Side-chain requirements for a nanobody against a Bacteroidota viral A-type inclusion protein

A surface that mixes flexible methionines and aromatic rings with acidic side chains poses a chemical problem: a binder must cover the nonpolar groups while leaving the carboxylates paired or solvated. This largely helical site on the viral A-type inclusion protein from Bacteroidota presented such a surface.

Target sequence, possibly a single domain: MIKKILLPLFAFSLVMACNNEGKEEQDEQESKNEVAKTPVDSLYEEVMSGHDEVMPKMGKVRGAQARAKVLLDSISQLPLKAQEAVAGWKKDLESLVSELNNADFSMDKWMTEFKMDSAENDPGLRLKYLAGEKEKVMKVKDAVLGGLARADSLLKAKTAMQ

Starting nanobody (VHH): EVQLVESGGGLVQPGGSLRLSCAASGFTFKLYPMSWVRQAPGKGLEWVADIGVTGKHIYYVDSVKGRFTISRDNAKKSLYLQMNSLRAEDTAVYYCARSVFSYSHFGKIDHRGQGTLVTVSS

Predicted complex (target, then binder):
Amino acid sequence: MIKKILLPLFAFSLVMACNNEGKEEQDEQESKNEVAKTPVDSLYEEVMSGHDEVMPKMGKVRGAQARAKVLLDSISQLPLKAQEAVAGWKKDLESLVSELNNADFSMDKWMTEFKMDSAENDPGLRLKYLAGEKEKVMKVKDAVLGGLARADSLLKAKTAMQ
Amino acid sequence: EVQLVESGGGLVQPGGSLRLSCAASGFTFKLYPMSWVRQAPGKGLEWVADIGVTGKHIYYVDSVKGRFTISRDNAKKSLYLQMNSLRAEDTAVYYCARSVFSYSHFGKIDHRGQGTLVTVSS
């Protein structure tokens, strides 16, 4: 619930005597302090943290998709002999586009399917649901990070060859 | 049913301050990102500020950064907007809005309240 675990010792001992100590019962309440978290609340925050970590990277995913597609278009306009000279790299760029498309799709699918209030009145069922959703969002994160790392490698290598 | 009820609007001089409140009911408030949006006379809706479920992820439109502060109190099911250094261009109806995920930072708005009018005028 709250990071400040000392509250019980402090607040409830003071009420009995003089109201000078009563000043503490109000402030906090509010509420700048974190409230103690149930296991459901903690797991929900982990799922939301996974979302929030991945979302800022989606612009980079789409940028890498676009860069790879531009390079593939440029390769397709080369003479056949020049296309053969970069055939391996072209194949890798095509694979990268497919990988980044799958990462982008997986993020979109997860966000569309995730139900923020699923089973909210049944803690056991909600824990099971959220554990599954945490696993899904972590797989999306791995796909996004892996695709971006591969994009950096492949797109940097092209620059080095030029 | 989702209900969002805004309050705290009014007439204020330039440079003044107002605090808007939004009381939420009919849904589990702490599960949803929340937003303030506004509509100036004769204009479309403009996104003003967003806040994530824990209160830690906060974003503002550039025109209000440093002047406005969004906050939430999940125990009271309430959303707030502290507006300082108000300008005539801040004149608008301000709406409390519930968000769902989308492809932007704060996503799509699926419900909003009736709004509270803020008028900044000499």
């Amino acid at each position: 619930m709250i990071k400040k675990i000392l509250l019980p010792l402090f607040a409830f001992s003071l009420v009995m005597a003089c109201n000078n100590e009563g000043k503490e019962e109000q402030d906090e309440q509010e509420s700048k302090n974190e409230v103690a978290k149930t296991p459901v609340d903690s797991l929900y925050e982990e799922v939301m943290s996974g979302h929030d970590e991945v979302m800022p990277k989606m612009g980079k995913v789409r940028g890498a998709q676009a860069r790879a597609k531009v390079l593939l278009d440029s390769i397709s306009q080369l003479p056949l002999k020049a296309q053969e000279a970069v055939a391996g790299w072209k194949k890798d760029l095509e694979s990268l586009v497919s990988e980044l498309n799958n990462a982008d799709f997986s993020m979109d699918k997860w966000m569309t399917e995730f139900k923020m209030d699923s089973a909210e009145n049944d803690p056991g069922l909600r824990l099971k649901y959220l554990a599954g959703e945490k696993e899904k969002v972590m797989k999306v994160k791995d796909a996004v990070l892996g695709g971006l790392a591969r994009a950096d490698s492949l797109l940097k290598a092209k620059t080095a060859m030029q | 049913e989702v209900q969002l009820v805004e309050s705290g609007g009014g007439l204020v001089q330039p440079g003044g301050s107002l605090r808007l409140s939004c009381a939420a009911s009919g849904f589990t408030f702490k599960l949803y990102p929340m937003s303030w949006v506004r509509q100036a006379p004769g204009k479309g809706l403009e996104w003003v500020a967003d806040i994530g479920v824990t209160g830690k992820h906060i974003y503002y439109v550039d025109s209000v950064k440093g002047r406005f502060t969004i906050s939430r109190d999940n125990a009271k099911k309430s959303l707030y907007l502290q507006m300082n250094s108000l300008r005539a261009e801040d004149t608008a109806v301000y709406y409390c809005a519930r968000s769902v995920f989308s492809y932007s930072h704060f996503g799509k708005i699926d419900h909003r309240g009736q709004g509270t009018l803020v008028t900044v005028s000499s």

All structures were predicted, and each outcome came from comparing modelled interfaces rather than from measurement. Each mutant was built on and judged against the incumbent, the best design up to that point. Numbering is sequential along each chain and follows no antibody scheme. Replaced residues belong to the binder, and their contact partners to the target.

The first mutant changed Phe101 to Leu and Ser102 to Phe in CDR3. Phe101 had nestled among target Met48, His51, Trp110, Met111, Phe114 and Met116, while Ser102 grazed Met55 and Met111. Computed binding held level, and the incumbent stayed. Leucine kept all those partners but Phe114, suggesting that a ring was dispensable, and Phe102 only brushed His51.

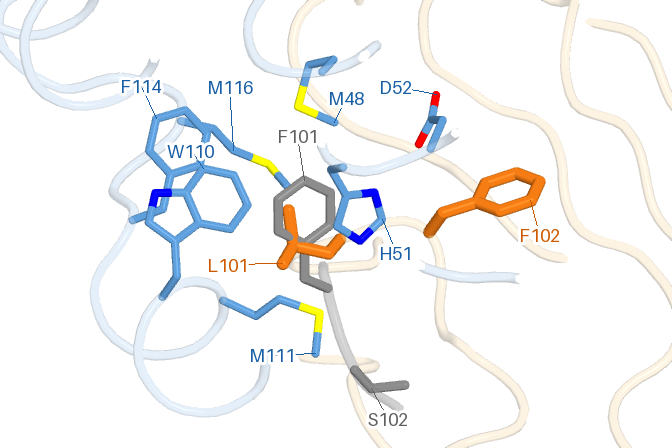
Phe101 to Leu and Ser102 to Phe near target His51 and Met111, with old side chains gray, new ones orange and target residues blue. Here and below, any dashes link polar atoms that lie close in one sampled model; some don't hold up in repeat predictions, and the text doesn't count them.

Thr28 in CDR1, hydrogen-bonded to target Glu120, became Asn. The prediction was essentially unchanged, and threonine was retained. Asparagine hardly reached Glu120, but the shifted pose brought binder Pro33 against Met48 and binder Tyr103 against Arg62, perhaps compensating.

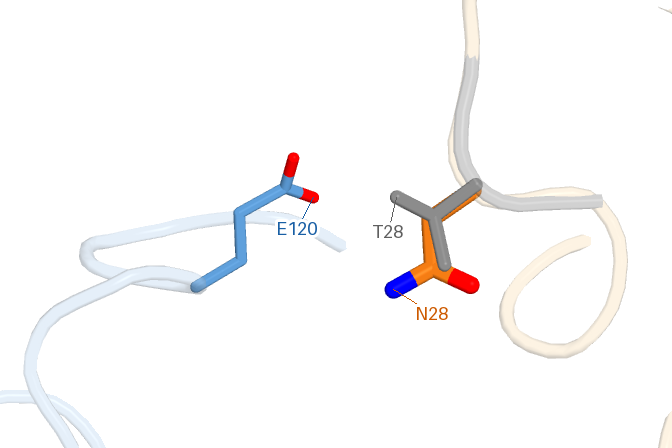
Thr28 to Asn beside target Glu120, with the old binder superposed on the new pose.

Val53 to Trp altered a CDR2 residue lying on target Tyr44 and Met48, and the accompanying Phe101 to Gln altered the occupant of the Trp110 patch. The mutant underperformed in silico. In a different pose, Trp53 exchanged Met48 for Glu45, and Gln101 merely grazed Met116. Either bulk at 53 or polarity at 101 could have been responsible.

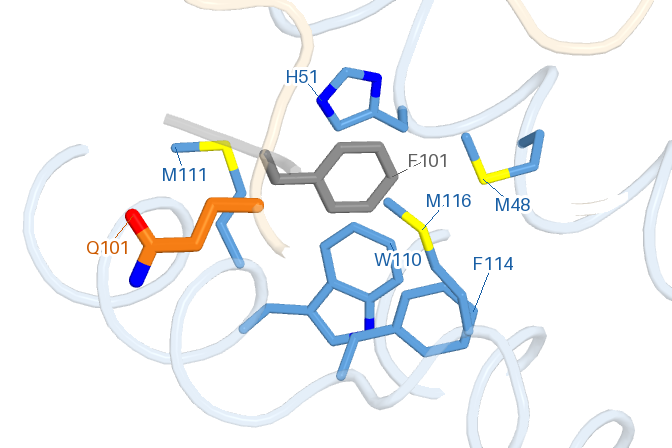
Phe101 to Gln with target Trp110, Met111 and Met116.

Tyr103 in CDR3, which rested on target Asp108 and Met111, was replaced by Met. Computed binding went up, making this the incumbent. Methionine kept both partners and added Met55, Met58 and Arg62 as the pose adjusted. Its flexible chain probably fitted between the target's methionines better than a rigid ring.

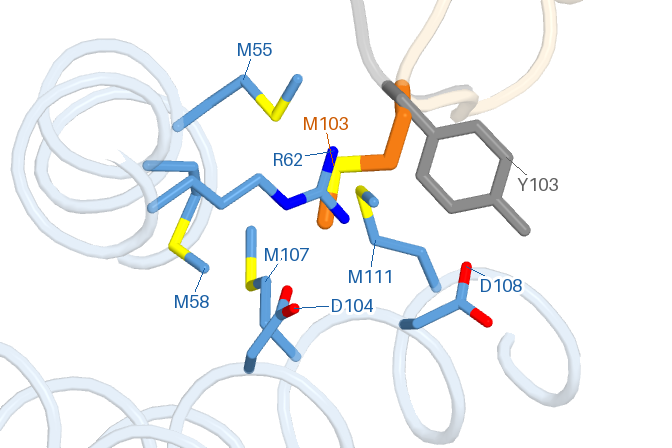
Tyr103 to Met among target Met55, Met58, Arg62 and Met111.

Val100 to Tyr was combined with Phe101 to Tyr. The valine had only skimmed target Met116, beside the extensively packed phenylalanine. The modelled interface deteriorated sharply, and no reliable pose emerged. Burying a hydroxyl at 101 or crowding at 100 was a plausible cause, but there were no contacts to examine.

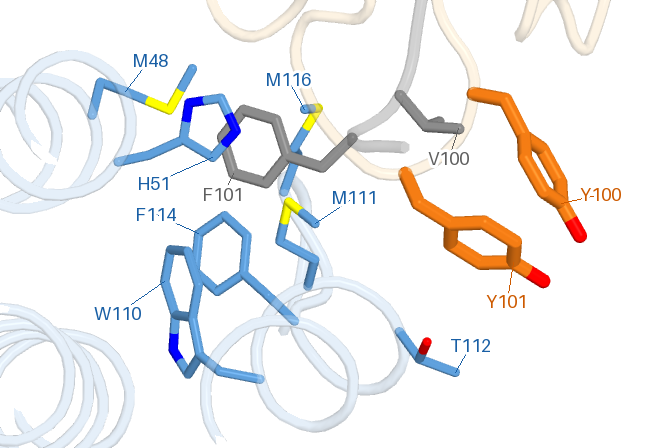
Val100 to Tyr and Phe101 to Tyr, superposed on the earlier pose near target Trp110 and Met116.

The next mutant paired Leu31 to Ile with Phe101 to Pro in the Trp110 patch. Leu31, in CDR1, had lain against target Tyr44 and Asp117, with a backbone hydrogen bond to Tyr44. The pair scored below the incumbent. Ile31 preserved those contacts, but Pro101 reached only Met111 and Met116. Binder Val100 gained Met116 and binder Met103 lost Met55. Proline seemed too short to span the patch.

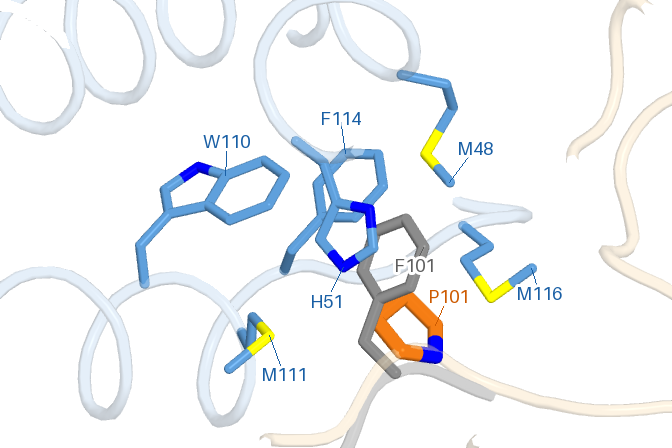
Phe101 to Pro with target Trp110, Met111 and Met116.

Lys56 to Arg in CDR2 came with Val100 to Met. The lysine had no stable partner, and the valine only a glancing contact with target Met116. Computed binding went down. The pose moved, but neither new side chain engaged the target steadily, so the contacts left the decline unexplained.

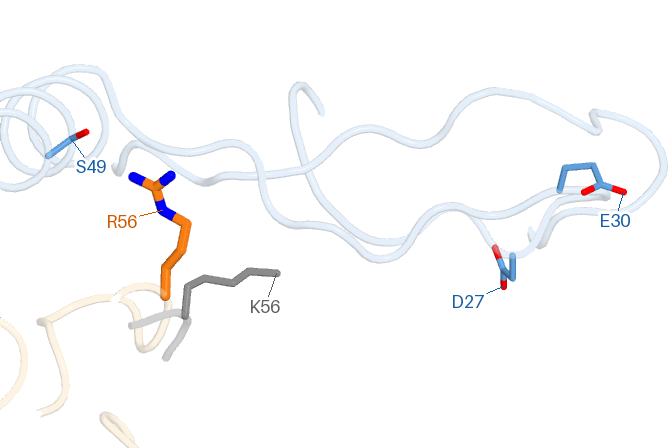
Lys56 to Arg with target Asp27, Glu30 and Ser49.

Val53, seated on target Tyr44 and Met48, was changed to Met alone. This mutant came out far behind in the prediction. Like tryptophan earlier, methionine touched Glu45 instead of Met48, suggesting that the space suited a compact, branched side chain.

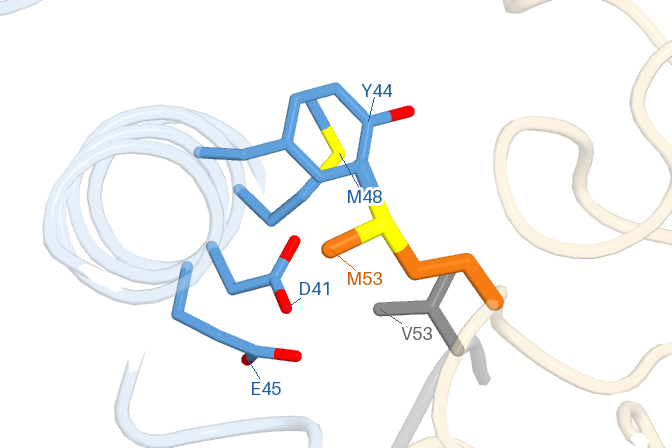
Val53 to Met beside target Tyr44, Glu45 and Met48.

Leu31 to Gly removed the side chain lying against target Tyr44 and Asp117. Computed binding fell steeply, and the binder could not be placed with confidence. Glycine can still form backbone hydrogen bonds, so lost packing or a looser loop was the likelier cause.

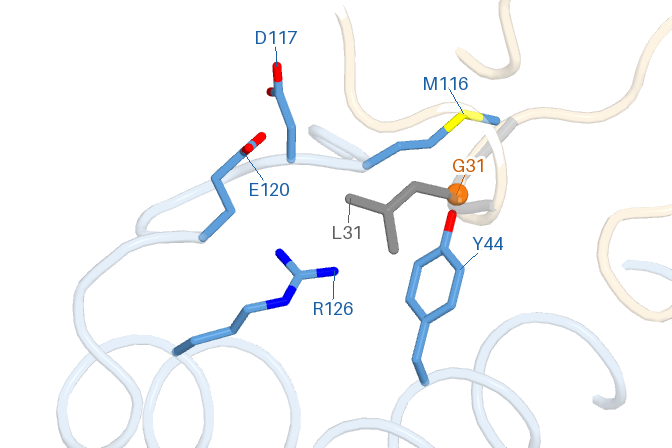
Leu31 to Gly, superposed on the earlier pose near target Tyr44 and Asp117.

Thr28, the hydrogen-bond partner of target Glu120, was next replaced by Tyr. The mutant scored far below the incumbent and yielded no dependable pose. Since asparagine had been tolerated, the size of the ring was probably at fault.

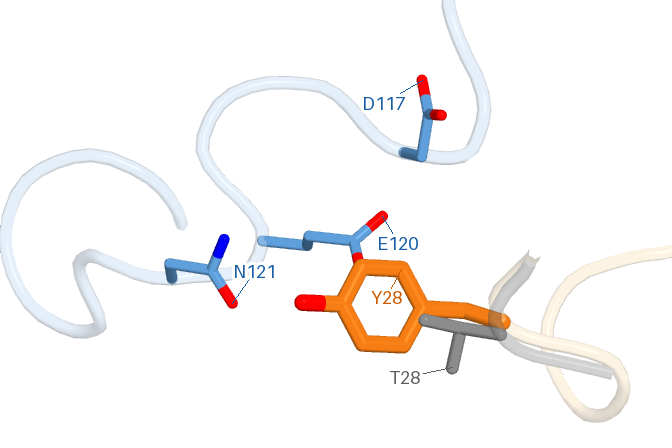
Thr28 to Tyr, superposed on the earlier pose near target Glu120.

Leu31 to Ile was then paired with Phe101 to Leu, revisiting the contacts with target Tyr44 and the Trp110 patch. The mutant came out ahead in the prediction and became the incumbent. Ile31 kept the backbone hydrogen bond, and Leu101 met His51, Trp110, Met111, Phe114 and Met116. Binder Val100 took over from binder Pro33 against Met116. The earlier Ile31 mutant differed only by proline at 101, so leucine was the better of those two residues, probably through its longer reach.

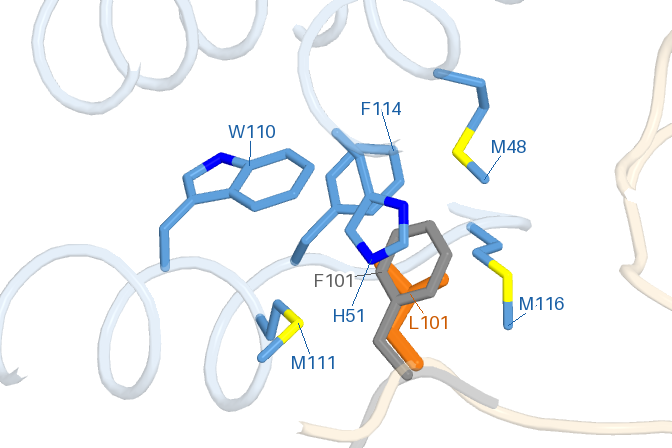
Phe101 to Leu among target His51, Trp110, Met111 and Phe114.

In CDR2, Gly52 to Met accompanied Thr54 to Ser. The glycine had scarcely reached target Asp52, and the threonine had leaned on Glu45. The modelled interface improved, and both replacements were carried forward. Met52 lay against Asp52, plausibly filling a gap, while Ser54 only brushed that residue. Contact with target Met116 passed from binder Leu101 to binder Pro33.

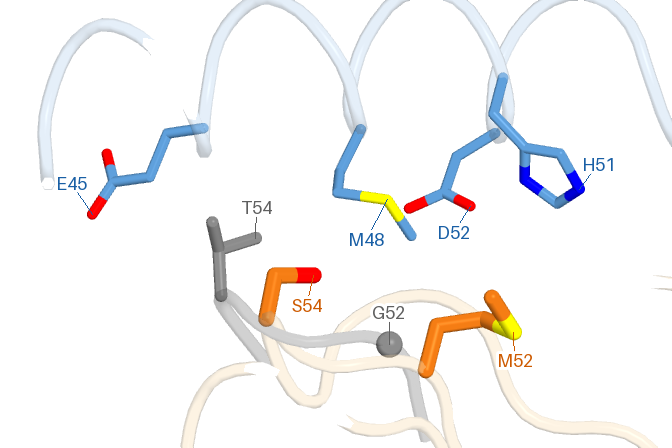
Gly52 to Met and Thr54 to Ser near target Glu45 and Asp52.

Pro33 to Tyr in CDR1 and His57 to Arg in CDR2 changed residues resting on target Met116 and Asp52, respectively. The mutant underperformed in silico. Tyr33 touched Met48 and hydrogen-bonded to His51 and Asp52, and Arg57 bonded to the Asp52 backbone, but binder Val53 lost Met48. The new bonds may not have repaid the costs of desolvation and displaced packing.

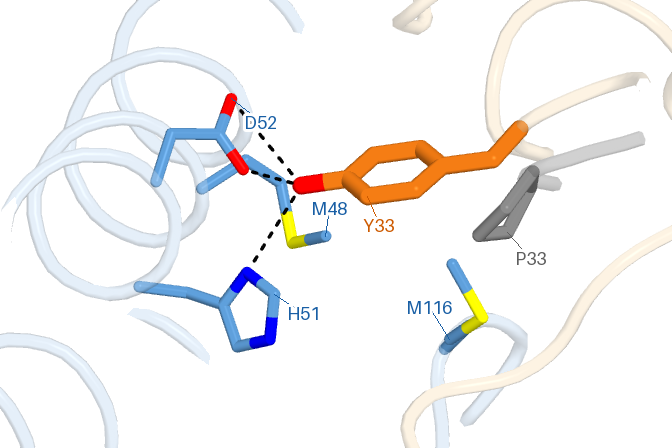
Pro33 to Tyr with target Met48, His51 and Asp52.

Ser99 to Tyr and Ser102 to Thr enlarged CDR3 residues in light contact with the target, the former at Met116 and the latter at Met55 and Met111. Computed binding dropped markedly. The same faint contacts persisted in a shifted pose and offered no explanation.

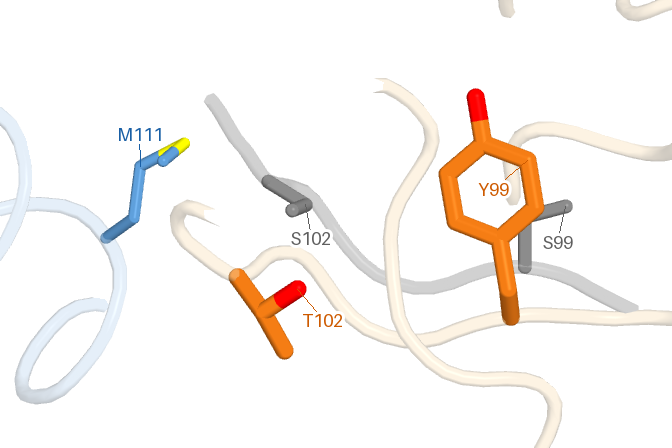
Ser99 to Tyr and Ser102 to Thr near target Met111, with the old binder superposed on the new pose.

Ile31 to Leu was tested with Ser102 to Gly. The isoleucine had touched target Tyr44, Met116 and Asp117, while the serine skimmed Met55 and Met111. The mutant roughly tied in the prediction and was not adopted. Leu31 gave up Met116 as binder Leu101 regained it, possibly an even trade, and Gly102 remained peripheral.

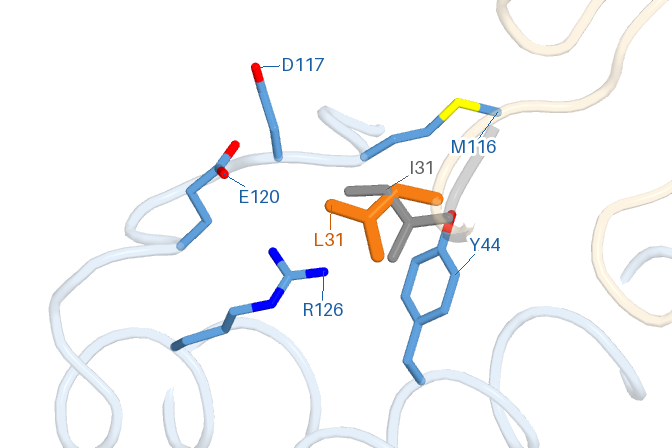
Ile31 to Leu beside target Tyr44, Met116 and Asp117.

Binder Met52, which lay against target Asp52, was returned to Gly. The modelled interface deteriorated greatly. Glycine hardly reached Asp52, and binder Tyr32 lost its hydrogen bond to Asp117. Binder Pro33 moved from Met116 to Met48, while binder Ser54 and Leu101 picked up Glu45 and Met116, respectively. This reversal pointed to methionine, rather than Ser54, as the source of the earlier gain.

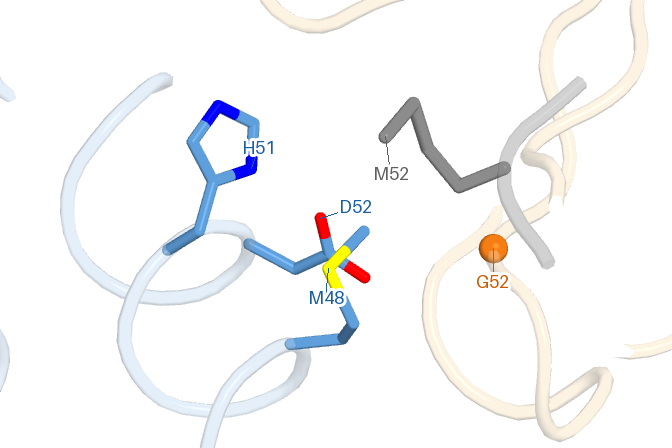
Met52 to Gly with target Met48, His51 and Asp52.

Thr28 to His and Pro33 to Phe replaced the partners of target Glu120 and Met116. The mutant came out far behind in the prediction. His28 touched Glu120 without a hydrogen bond, and Phe33 spread across Met48, His51 and Met116, while binder Met52 and Val53 lost Asp52 and Met48, respectively. A ring at 33 again appeared to displace CDR2, although histidine may have shared the blame.

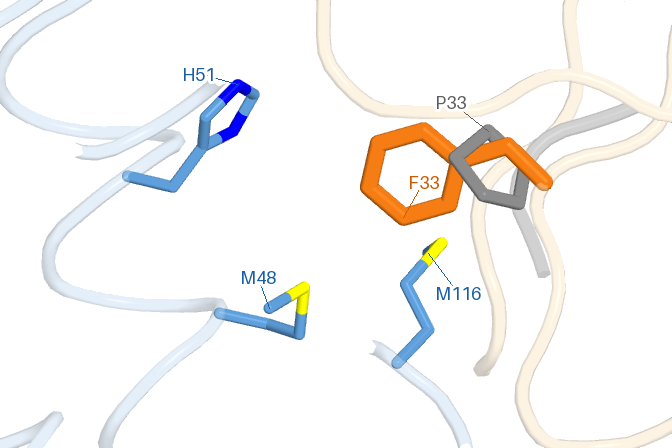
Pro33 to Phe among target Met48, His51 and Met116.

Tyr59 in CDR2, which just reached target Pro56, became Val. Computed binding was little changed, and the incumbent stood. Valine had no steady partner, while binder Met52 gained His51 and binder Leu101 gained Met116. The tyrosine had apparently contributed little.

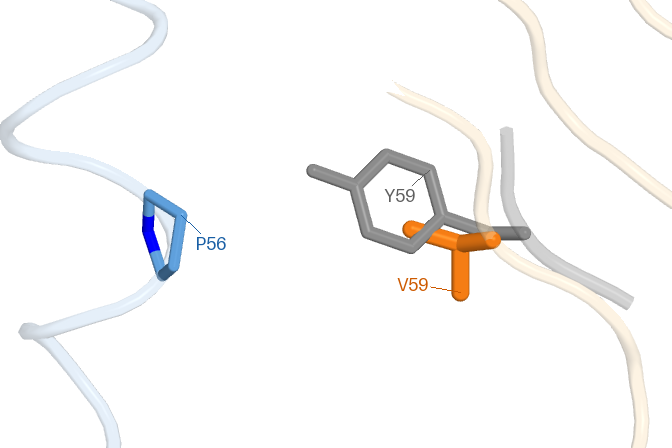
Tyr59 to Val near target Pro56.

The best design carried Leu31 to Ile, Gly52 to Met, Thr54 to Ser, Phe101 to Leu and Tyr103 to Met. It far outperformed the starting nanobody in silico, with a confidently predicted interface.

Its sequence: EVQLVESGGGLVQPGGSLRLSCAASGFTFKIYPMSWVRQAPGKGLEWVADIMVSGKHIYYVDSVKGRFTISRDNAKKSLYLQMNSLRAEDTAVYYCARSVLSMSHFGKIDHRGQGTLVTVSS

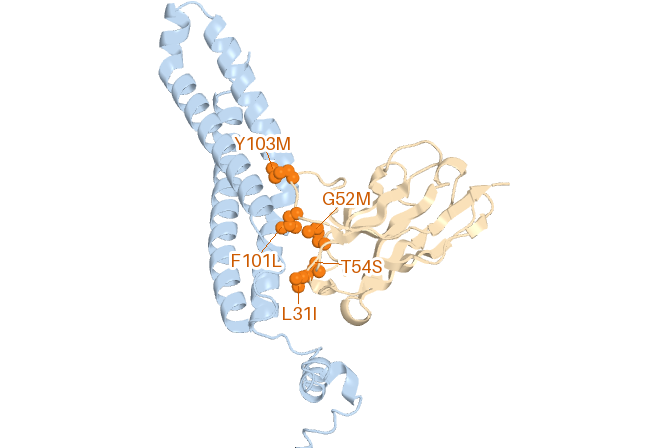
The final complex, with the target pale blue, the binder pale orange and side chains differing from the start as orange spheres.

Overall, the predictions favored nonpolar side chains of moderate size. In CDR3, that meant leucine at 101 for the patch around target Trp110, with phenylalanine also serviceable, and methionine at 103 against target Met58, Met107, Asp108 and Met111. In CDR2, they favored methionine at 52 against target Asp52 and compact valine at 53 on Tyr44 and Met48. In CDR1, isoleucine or leucine at 31 covered target Tyr44, and a small polar residue suited position 28 beside Glu120. The best design also retained a salt bridge from binder Lys30 to target Asp41 and a hydrogen bond from binder Tyr32 to Asp117, though neither position was varied.

The predictions disfavored glycine at binder positions 31 and 52, tyrosine at 28 and longer side chains at 53. Paired replacements also argued against proline at 101 and, less conclusively, against polar groups there, aromatic rings at 33 and added bulk at 99 or 100.